A binder for this site on the ribosomal silencing factor RsfS faces a mixed chemical problem. Aromatic and aliphatic side chains from helices and strands lie among acidic ones, so a partner must cover nonpolar surface while leaving the neighbouring carboxylates either solvated or paired. Here a series of nanobody candidates is ranked against that surface, each made from the best design so far and compared with it. All structures and binding effects described are predicted by computation, and none is measured.

The target sequence: MQGKALQEFVIDKIDDLKGQDIVTIDVQGKSSITDFMIICTGTSTRHVTSIAEHVEQESRAAGLMPLGIEGKSAADWVVVDLGDVIVHVMQEESRQLYELEKLWG

The starting nanobody: EVQLVESGGGLVQPGGSLTLSCAASGFSVSGTPVAWYRQAPGKKRELVAGVEPLDMPGYMDSVKGRFTISRDNAKNSVYLQMNSLRAEDTAVYYCAARYYPGDGPSKSYWGQGTLVTVSS

Co-folded model of the target and the binder:
């Protein structure tokens, strides 16, 4: 599973747990690590963790082994590395401070 | 105690270079996202650059290609290499991070700032 299908899969899994403000950023030609960034907002540390773990677990169940997951202990900003897509699940305060869309968008 | 301390500011001519550092204490910069902001006299504080948890750097268009952010986990520090400096880069530069202190909510931490003056 790759390209647009992977993006749609990730968006669907974020929606399953009602992740908010989903944004996709095409970083092809801007980054050597990934092709797309998908960013969403969770309403609490628990919600952020739940979304990130759901994406990780469902990706694994669909046969796409995640390369890594970072930030779960603090759960303010959790990153799921799926190779072609990197998923960023953030609390609103982190999303405002770091302005990920502006820096990588 | 969680603390961020900026250093490396100074007076430099247009076209010159400076390296700013952001030293962290009370937490590890490894895997912790860090942002650089700046505030010019009479202006609002503005985002400059950042590094996300997987160490991917990002830059605002006004500095892209001239500034480079990096992380040194051994020194628990983040750096901003500033090249090809211009008068409009004159500002107080701040580093900021959100960090969970283990007891209570995550908080935003800011350094006290370091002044960069670009003047002929």
């Amino acid at each position: 599973m790759q390209g647009k299908a992977l993006q749609e899969f990730v968006i669907d899994k974020i929606d399953d747990l009602k992740g908010q403000d989903i944004v996709t950023i095409d970083v092809q030609g801007k980054s050597s690590i990934t092709d797309f960034m998908i960013i969403c907002t969770g309403t609490s540390t628990r919600h952020v963790t739940s979304i990130a773990e759901h994406v990780e677990q469902e990706s694994r169940a669909a046969g796409l082994m995640p390369l890594g997951i970072e930030g779960k202990s603090a759960a303010d900003w959790v990153v799921v590395d799926l190779g072609d897509v990197i998923v960023h699940v953030m609390q609103e305060e982190s999303r405002q401070l770091y302005e990920l869309e502006k820096l990588w968008g | 105690e969680v603390q961020l301390v900026e250093s490396g500011g100074g007076l430099v001519q247009p076209g010159g270079s400076l390296t700013l550092s952001c030293a962290a204490s009370g937490f590890s910069v490894s895997g912790t996202p860090v942002a650089w902001y700046r505030q010019a006299p009479g202006k609002k504080r503005e985002l400059v650059a950042g590094v996300e948890p997987l160490d991917m750097p990002g830059y605002m268009d006004s500095v892209k290609g001239r500034f480079t952010i990096s992380r040194d986990n051994a020194k628990n520090s983040v750096y901003l290499q500033m090249n090809s400096l211009r008068a409009e880069d004159t500002a107080v530069y701040y580093c900021a991070a959100r960090y969970y202190p283990g007891d209570g909510p995550s908080k935003s931490y800011w350094g006290q700032g370091t002044l960069v003056t670009v003047s002929s």

Residues are numbered sequentially along each chain, without an antibody numbering scheme.

## Candidate 1: G58F

G58, in the binder's CDR2, only grazes target residues L103 and W104. With phenylalanine in its place, the candidate ranks worse. The ring lies against the target's Y98, L100 and L103, but binder M60 loses target K102 and L103, and binder R98 loses its packing with Y98. The added bulk probably makes its contacts at its neighbours' expense.

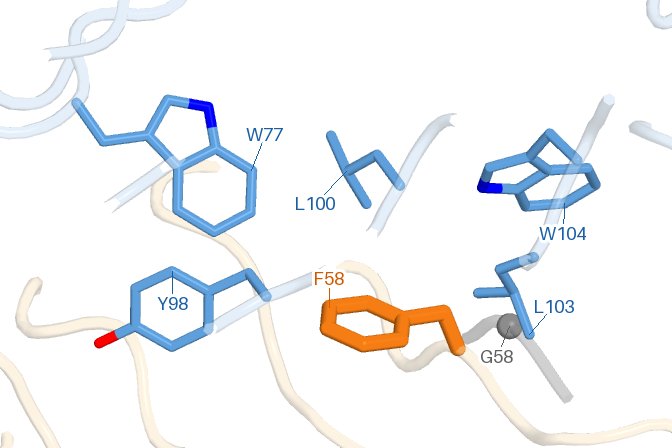
G58F beside target W77, Y98, L100, L103 and W104, with the old side chain gray, the new one orange and target residues blue. These views use one predicted model apiece and draw its polar contacts as dashes; some don't hold up in repeat predictions, and the text doesn't count them.

## Candidate 2: R98Q

R98 in CDR3 contacts the target's D76, E93, S94, L97 and Y98, with a salt bridge to D76 and a backbone hydrogen bond to Y98. Mutation to glutamine gives a far poorer predicted binder. No reliable model of the complex emerges. A shorter, neutral side chain cannot form the salt bridge and presumably cannot span the same surface.

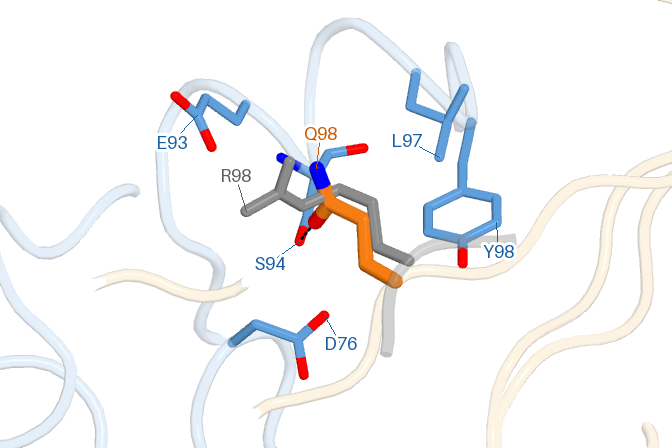
R98Q with target D76, E93, S94, L97 and Y98.

## Candidate 3: P53F

Phenylalanine replaces P53, a CDR2 residue that rests on W77 and V79 in a target strand. Predicted affinity decreases. The ring keeps both partners and adds target E70 and G71, while binder A96 loses contact with target L97. Proline's compact shape and restrained backbone may matter more than extra reach.

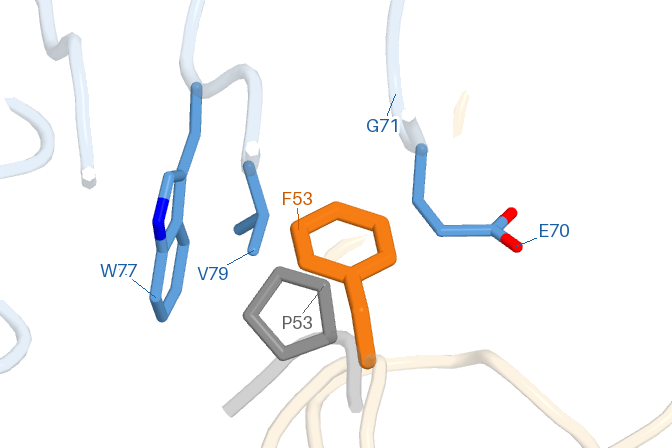
P53F near target E70, G71, W77 and V79.

## Candidate 4: A35L

The methyl group of A35, in CDR1, sits against target Y98. Enlarged to leucine, it yields a candidate that ranks far worse. The binding orientation is no longer predicted with confidence. Leucine is chemically suited to an aromatic neighbour, so the likely difficulty is lack of room.

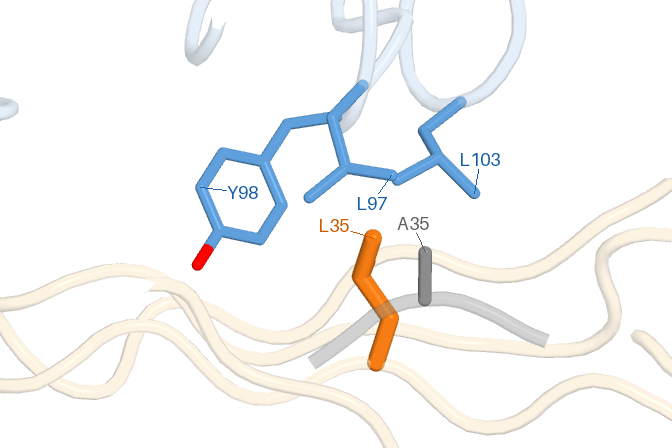
A35L with target L97, Y98 and L103.

## Candidate 5: P53W

This mutation puts tryptophan where the binder's proline meets target W77 and V79. The candidate comes out far behind in the prediction, with no dependable bound structure. Taken with phenylalanine, the result suggests that the penalty at this position grows with ring size.

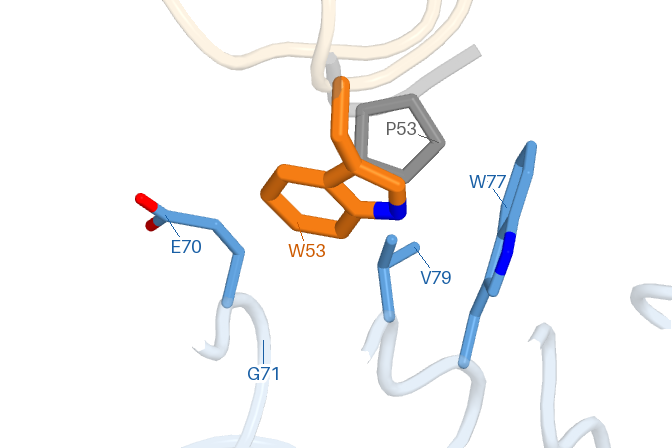
P53W alongside target E70, G71, W77 and V79.

## Candidate 6: P57G

P57 in CDR2 makes a backbone hydrogen bond to target W104. When it becomes glycine, the ranking is about the same, and proline is retained. Glycine only brushes W104, and the contact between binder A96 and target L97 also disappears. The contacts do not explain why these losses cost so little.

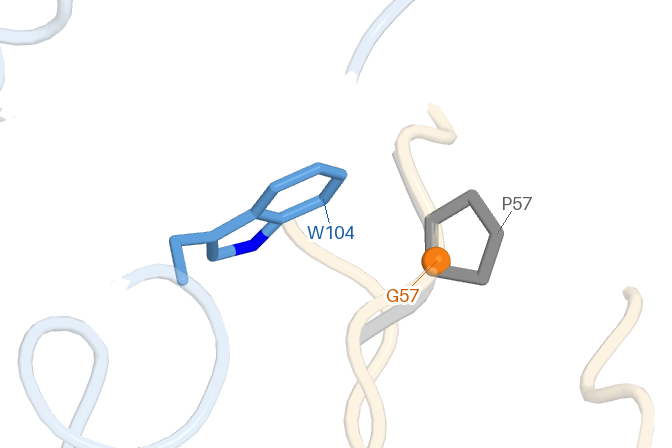
P57G next to target W104.

## Candidate 7: V34E

Glutamate replaces V34, a CDR1 residue in marginal contact with target Y98. Predicted affinity is essentially unchanged, and valine stays. The glutamate is equally peripheral to Y98, so its charge probably lies outside the buried interface.

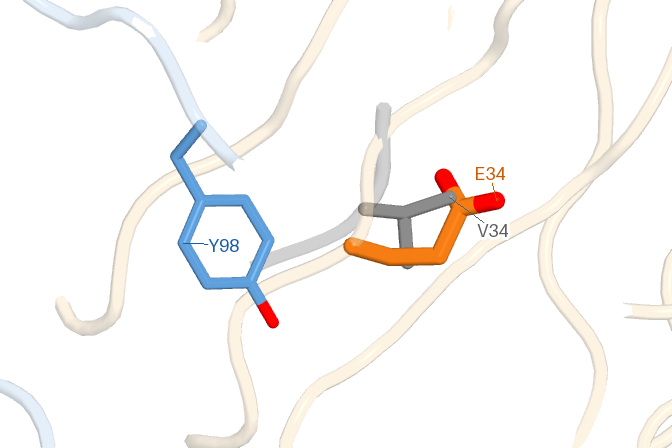
V34E near target Y98.

## Candidate 8: A35M

Binder A35, against the ring of target Y98, now becomes methionine. This is a much poorer predicted binder, and it cannot be placed on the target with confidence. Methionine is unbranched and more adaptable than leucine, which points to volume as the problem the two share.

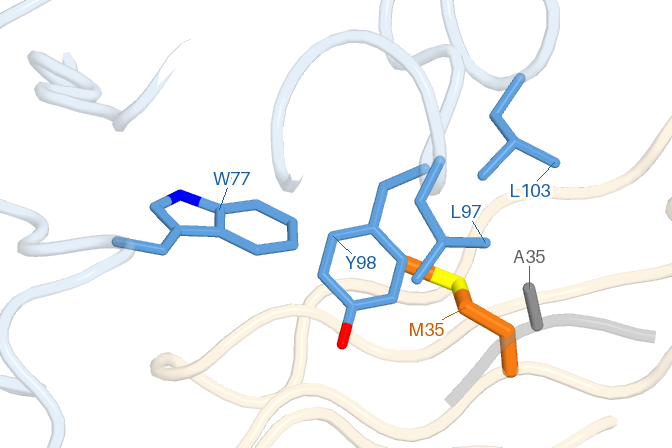
A35M with target W77, L97, Y98 and L103.

## Candidate 9: S106L

S106 in CDR3 lies against D76 in a target loop. The leucine candidate comes out about level with the best design so far and is not carried forward. Leucine still touches D76, while binder Y100 loses target A74. A carboxylate presumably offers little reward for the added hydrocarbon.

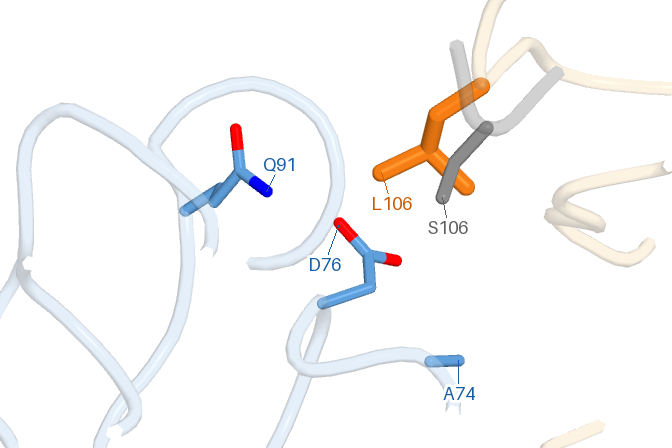
S106L beside target A74, D76 and Q91.

## Candidate 10: S108V

Valine replaces S108, a CDR3 residue that scarcely reaches target L97. The candidate is inferior by the score. Valine does settle against L97, binder R98 gains a salt bridge to target E93, and binder Y100 reaches target T45. However, binder A96 and R98 both lose their packing with L97, suggesting that valine competes for a surface already well covered.

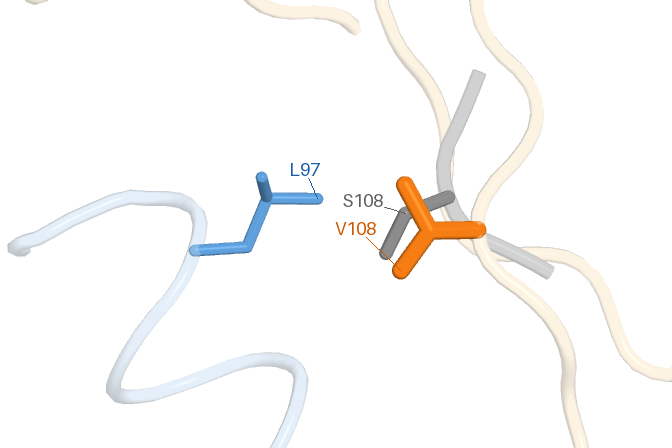
S108V next to target L97.

## Candidate 11: E52F

E52 in CDR2 lies against the target's W77 and W104. On mutation to phenylalanine, predicted affinity increases greatly, and this becomes the best design so far. F52 contacts target W77, Y98, L100 and L103, and binder L54 gains a backbone hydrogen bond to target E70.

Burying a carboxylate without a countercharge is costly, because it must shed tightly held water. Phenylalanine probably removes that cost while filling an aromatic and aliphatic hollow. G58F reaches three of the same target residues, but from position 52 the ring does so without disrupting the contacts of other binder residues.

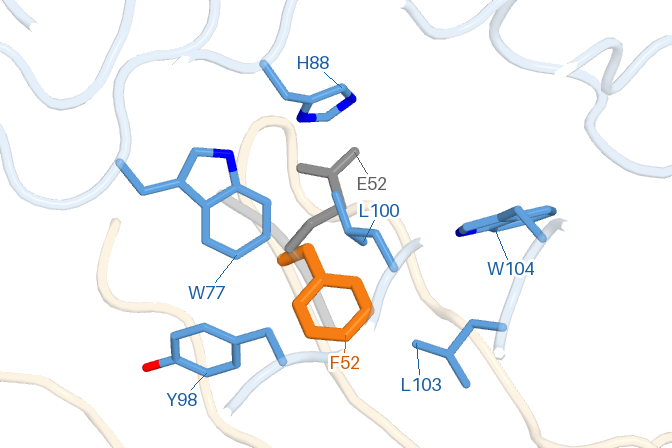
E52F among target W77, H88, Y98, L100, L103 and W104.

## Candidate 12: Y100P

With F52 in place, proline replaces the binder's Y100, a CDR3 residue touching target A74. The candidate ranks better, and the mutation is kept. Proline touches the same alanine, so the contacts alone do not account for the gain. One possibility is that it restricts the loop to shapes suited to binding.

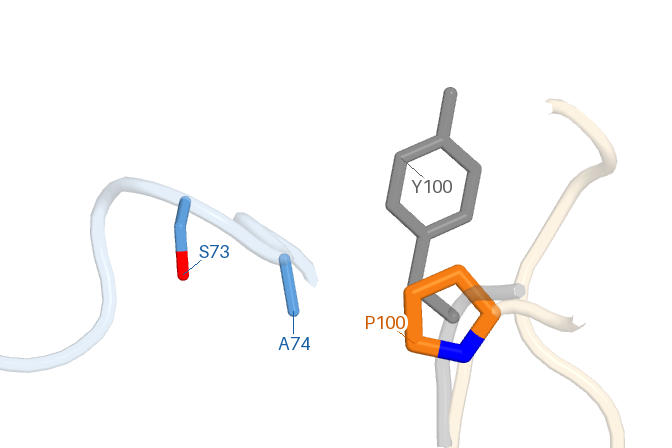
Y100P near target S73 and A74.

## Candidate 13: S106R

In the design carrying E52F and Y100P, binder S106 both touches target D76 and hydrogen-bonds to it. Arginine here makes a poorer predicted binder. It forms a salt bridge with D76, but binder P100 loses target A74. The new ion pair may not repay the cost of ordering a long side chain and disturbing the loop.

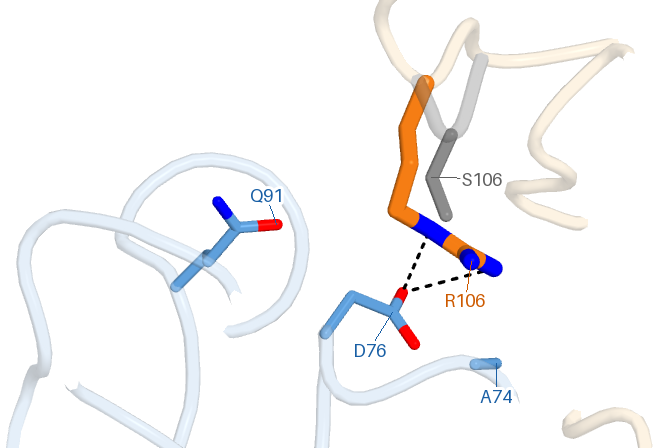
S106R with target A74, D76 and Q91.

## Candidate 14: A35F

Phenylalanine takes the place of binder A35, the neighbour of target Y98. Predicted affinity decreases sharply, and the model offers no trustworthy arrangement of the complex. Branched, flexible and aromatic replacements all fare alike here, consistent with a space that admits little more than a methyl group.

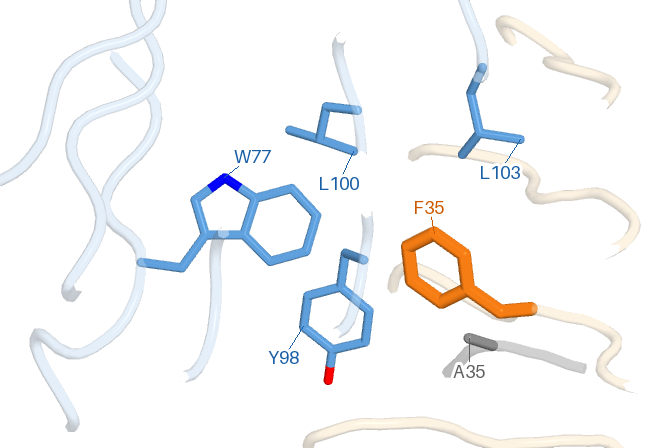
A35F alongside target W77, Y98, L100 and L103.

## Candidate 15: A96V

In the best design so far, A96 at the base of CDR3 makes only glancing contact with target L97 and Y98. The valine candidate comes out behind in the prediction. Valine meets L97 more fully, binder P101 reaches target A74, and binder D103 touches target S44 and hydrogen-bonds to the backbone of T45.

Against this, binder R98 loses its salt bridge to target D76, and binder M56 and P100 lose target W104 and A74, respectively. The extra methyl groups appear to shift CDR3, trading established interactions for less useful ones.

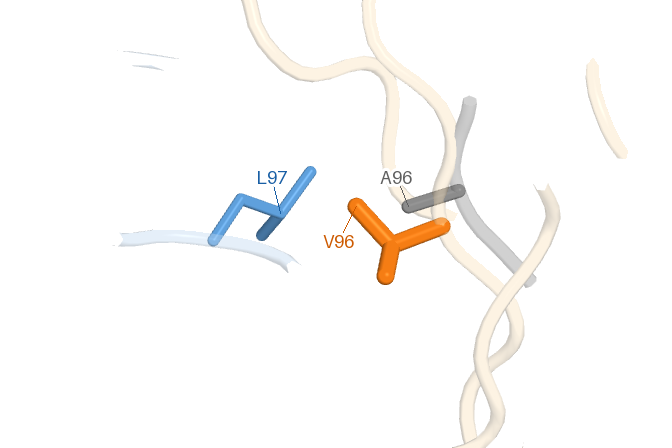
A96V beside target L97.

## Candidate 16: S106P

Proline replaces binder S106, which contacts and hydrogen-bonds to target D76. The candidate is superior by the score, and S106P joins E52F and Y100P. Proline gives up the hydrogen bond but stays against D76 and also reaches target T45. Since leucine makes little difference and arginine ranks worse, the benefit plausibly comes from a compact fit and a stiffer loop.

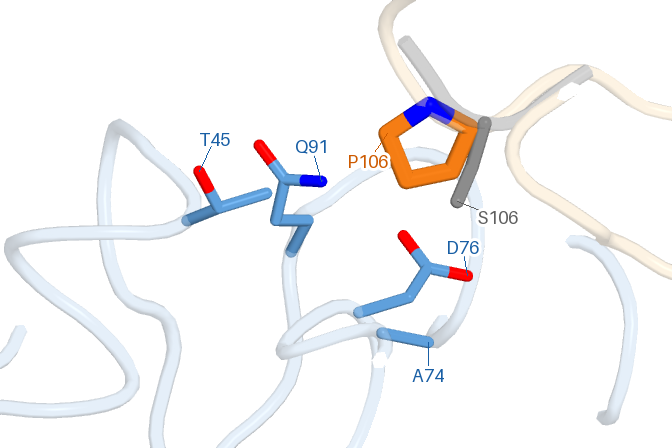
S106P with target T45, A74, D76 and Q91.

## Candidate 17: R98L

Binder R98, still paired with target D76 and lying along E93, S94, L97 and Y98, becomes leucine. The candidate ranks far worse. Leucine keeps the backbone hydrogen bond to Y98 and contacts with E93, S94 and L97, but loses D76 and the packing against Y98.

Elsewhere, binder P101 gains target A74 and binder D103 hydrogen-bonds to target T45, while binder A96, P100 and P106 lose target L97, A74 and T45, respectively. This rearrangement suggests that arginine helps hold CDR3 in position.

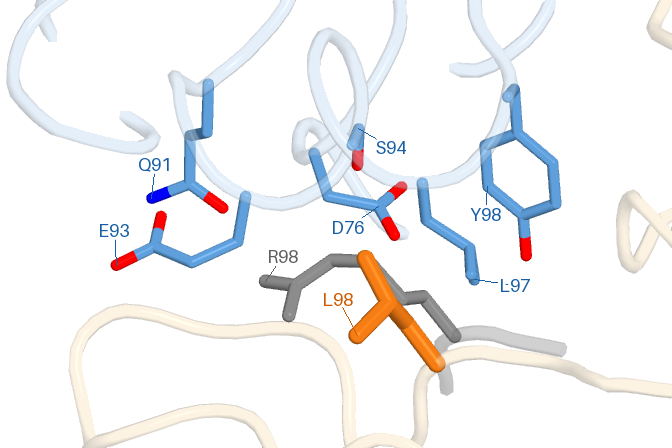
R98L near target D76, Q91, E93, S94, L97 and Y98.

## Candidate 18: R98K

Lysine now replaces the binder arginine that links target D76 to the helix bearing Y98. The candidate is far inferior by the score. Lysine preserves the helix contacts and the backbone hydrogen bond but does not engage D76, and binder M56 loses target W104. Positive charge alone seems insufficient: the salt bridge probably needs arginine's reach and its planar guanidinium group.

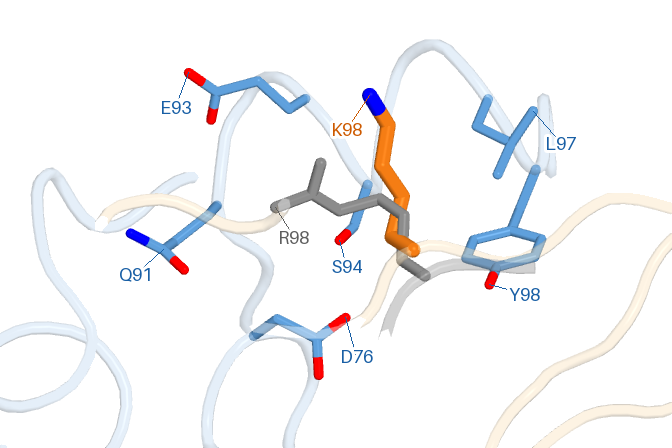
R98K with target D76, Q91, E93, S94, L97 and Y98.

## Candidate 19: Y59I

Y59 in CDR2, which only skims target L103, becomes isoleucine. The ranking hardly moves, and tyrosine is kept. Isoleucine is just as marginal to L103, which may explain the tolerance, although binder M56 loses target M37 and W104 without an evident penalty.

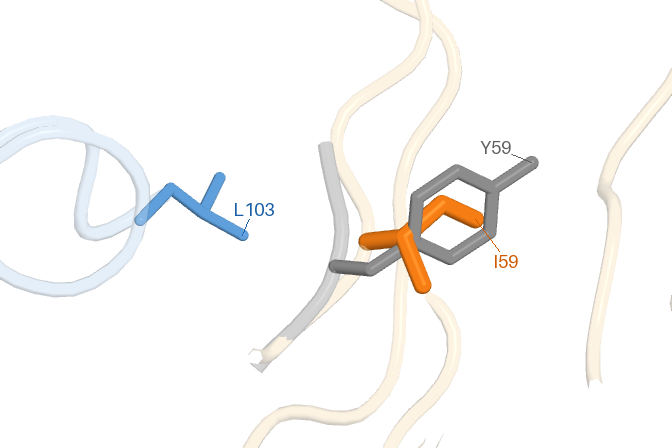
Y59I next to target L103.

## The best design overall

Candidate 16, carrying E52F, Y100P and S106P, is the best of the series. It is a far better predicted binder than the starting nanobody, and its interface is modelled with confidence.

Its sequence: EVQLVESGGGLVQPGGSLTLSCAASGFSVSGTPVAWYRQAPGKKRELVAGVFPLDMPGYMDSVKGRFTISRDNAKNSVYLQMNSLRAEDTAVYYCAARYPPGDGPPKSYWGQGTLVTVSS

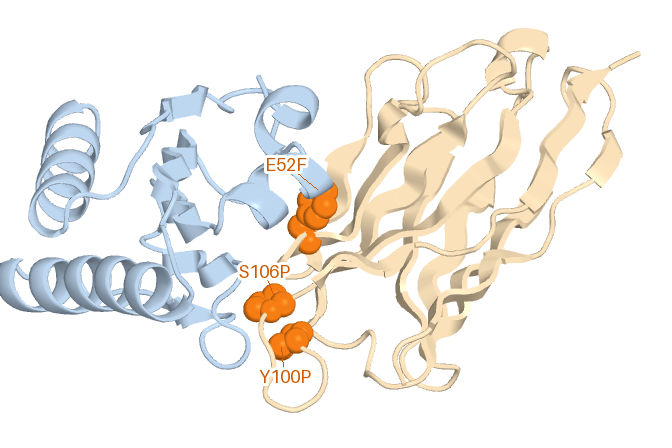
The whole final complex, with the target pale blue, the binder pale orange and the side chains introduced by E52F, Y100P and S106P as orange spheres.

## What this target wants

The predictions favor nonpolar cover for target W77, Y98, L100 and L103, with phenylalanine much preferred to glutamate at binder position 52. They also favor arginine at binder position 98, where it lies along the target helix and pairs with D76. Glutamine, leucine and even lysine are poor substitutes.

Around these anchors, the preferred binder residues are compact: alanine at 35 and 96, glycine at 58, and proline at 53, 100 and 106. The modelled interface also draws on binder P33, Y37, L47, L54, M56, M60 and W110, whose preferences remain untested. The mutations tried at binder positions 34, 57 and 59 make little difference.

The predictions argue against added bulk at binder positions 35 and 53 above all, and also at 58, 96 and 108. They likewise disfavor arginine at 106, despite its salt bridge. On this surface, a new contact is most likely to raise predicted affinity when it leaves the neighbouring interactions intact.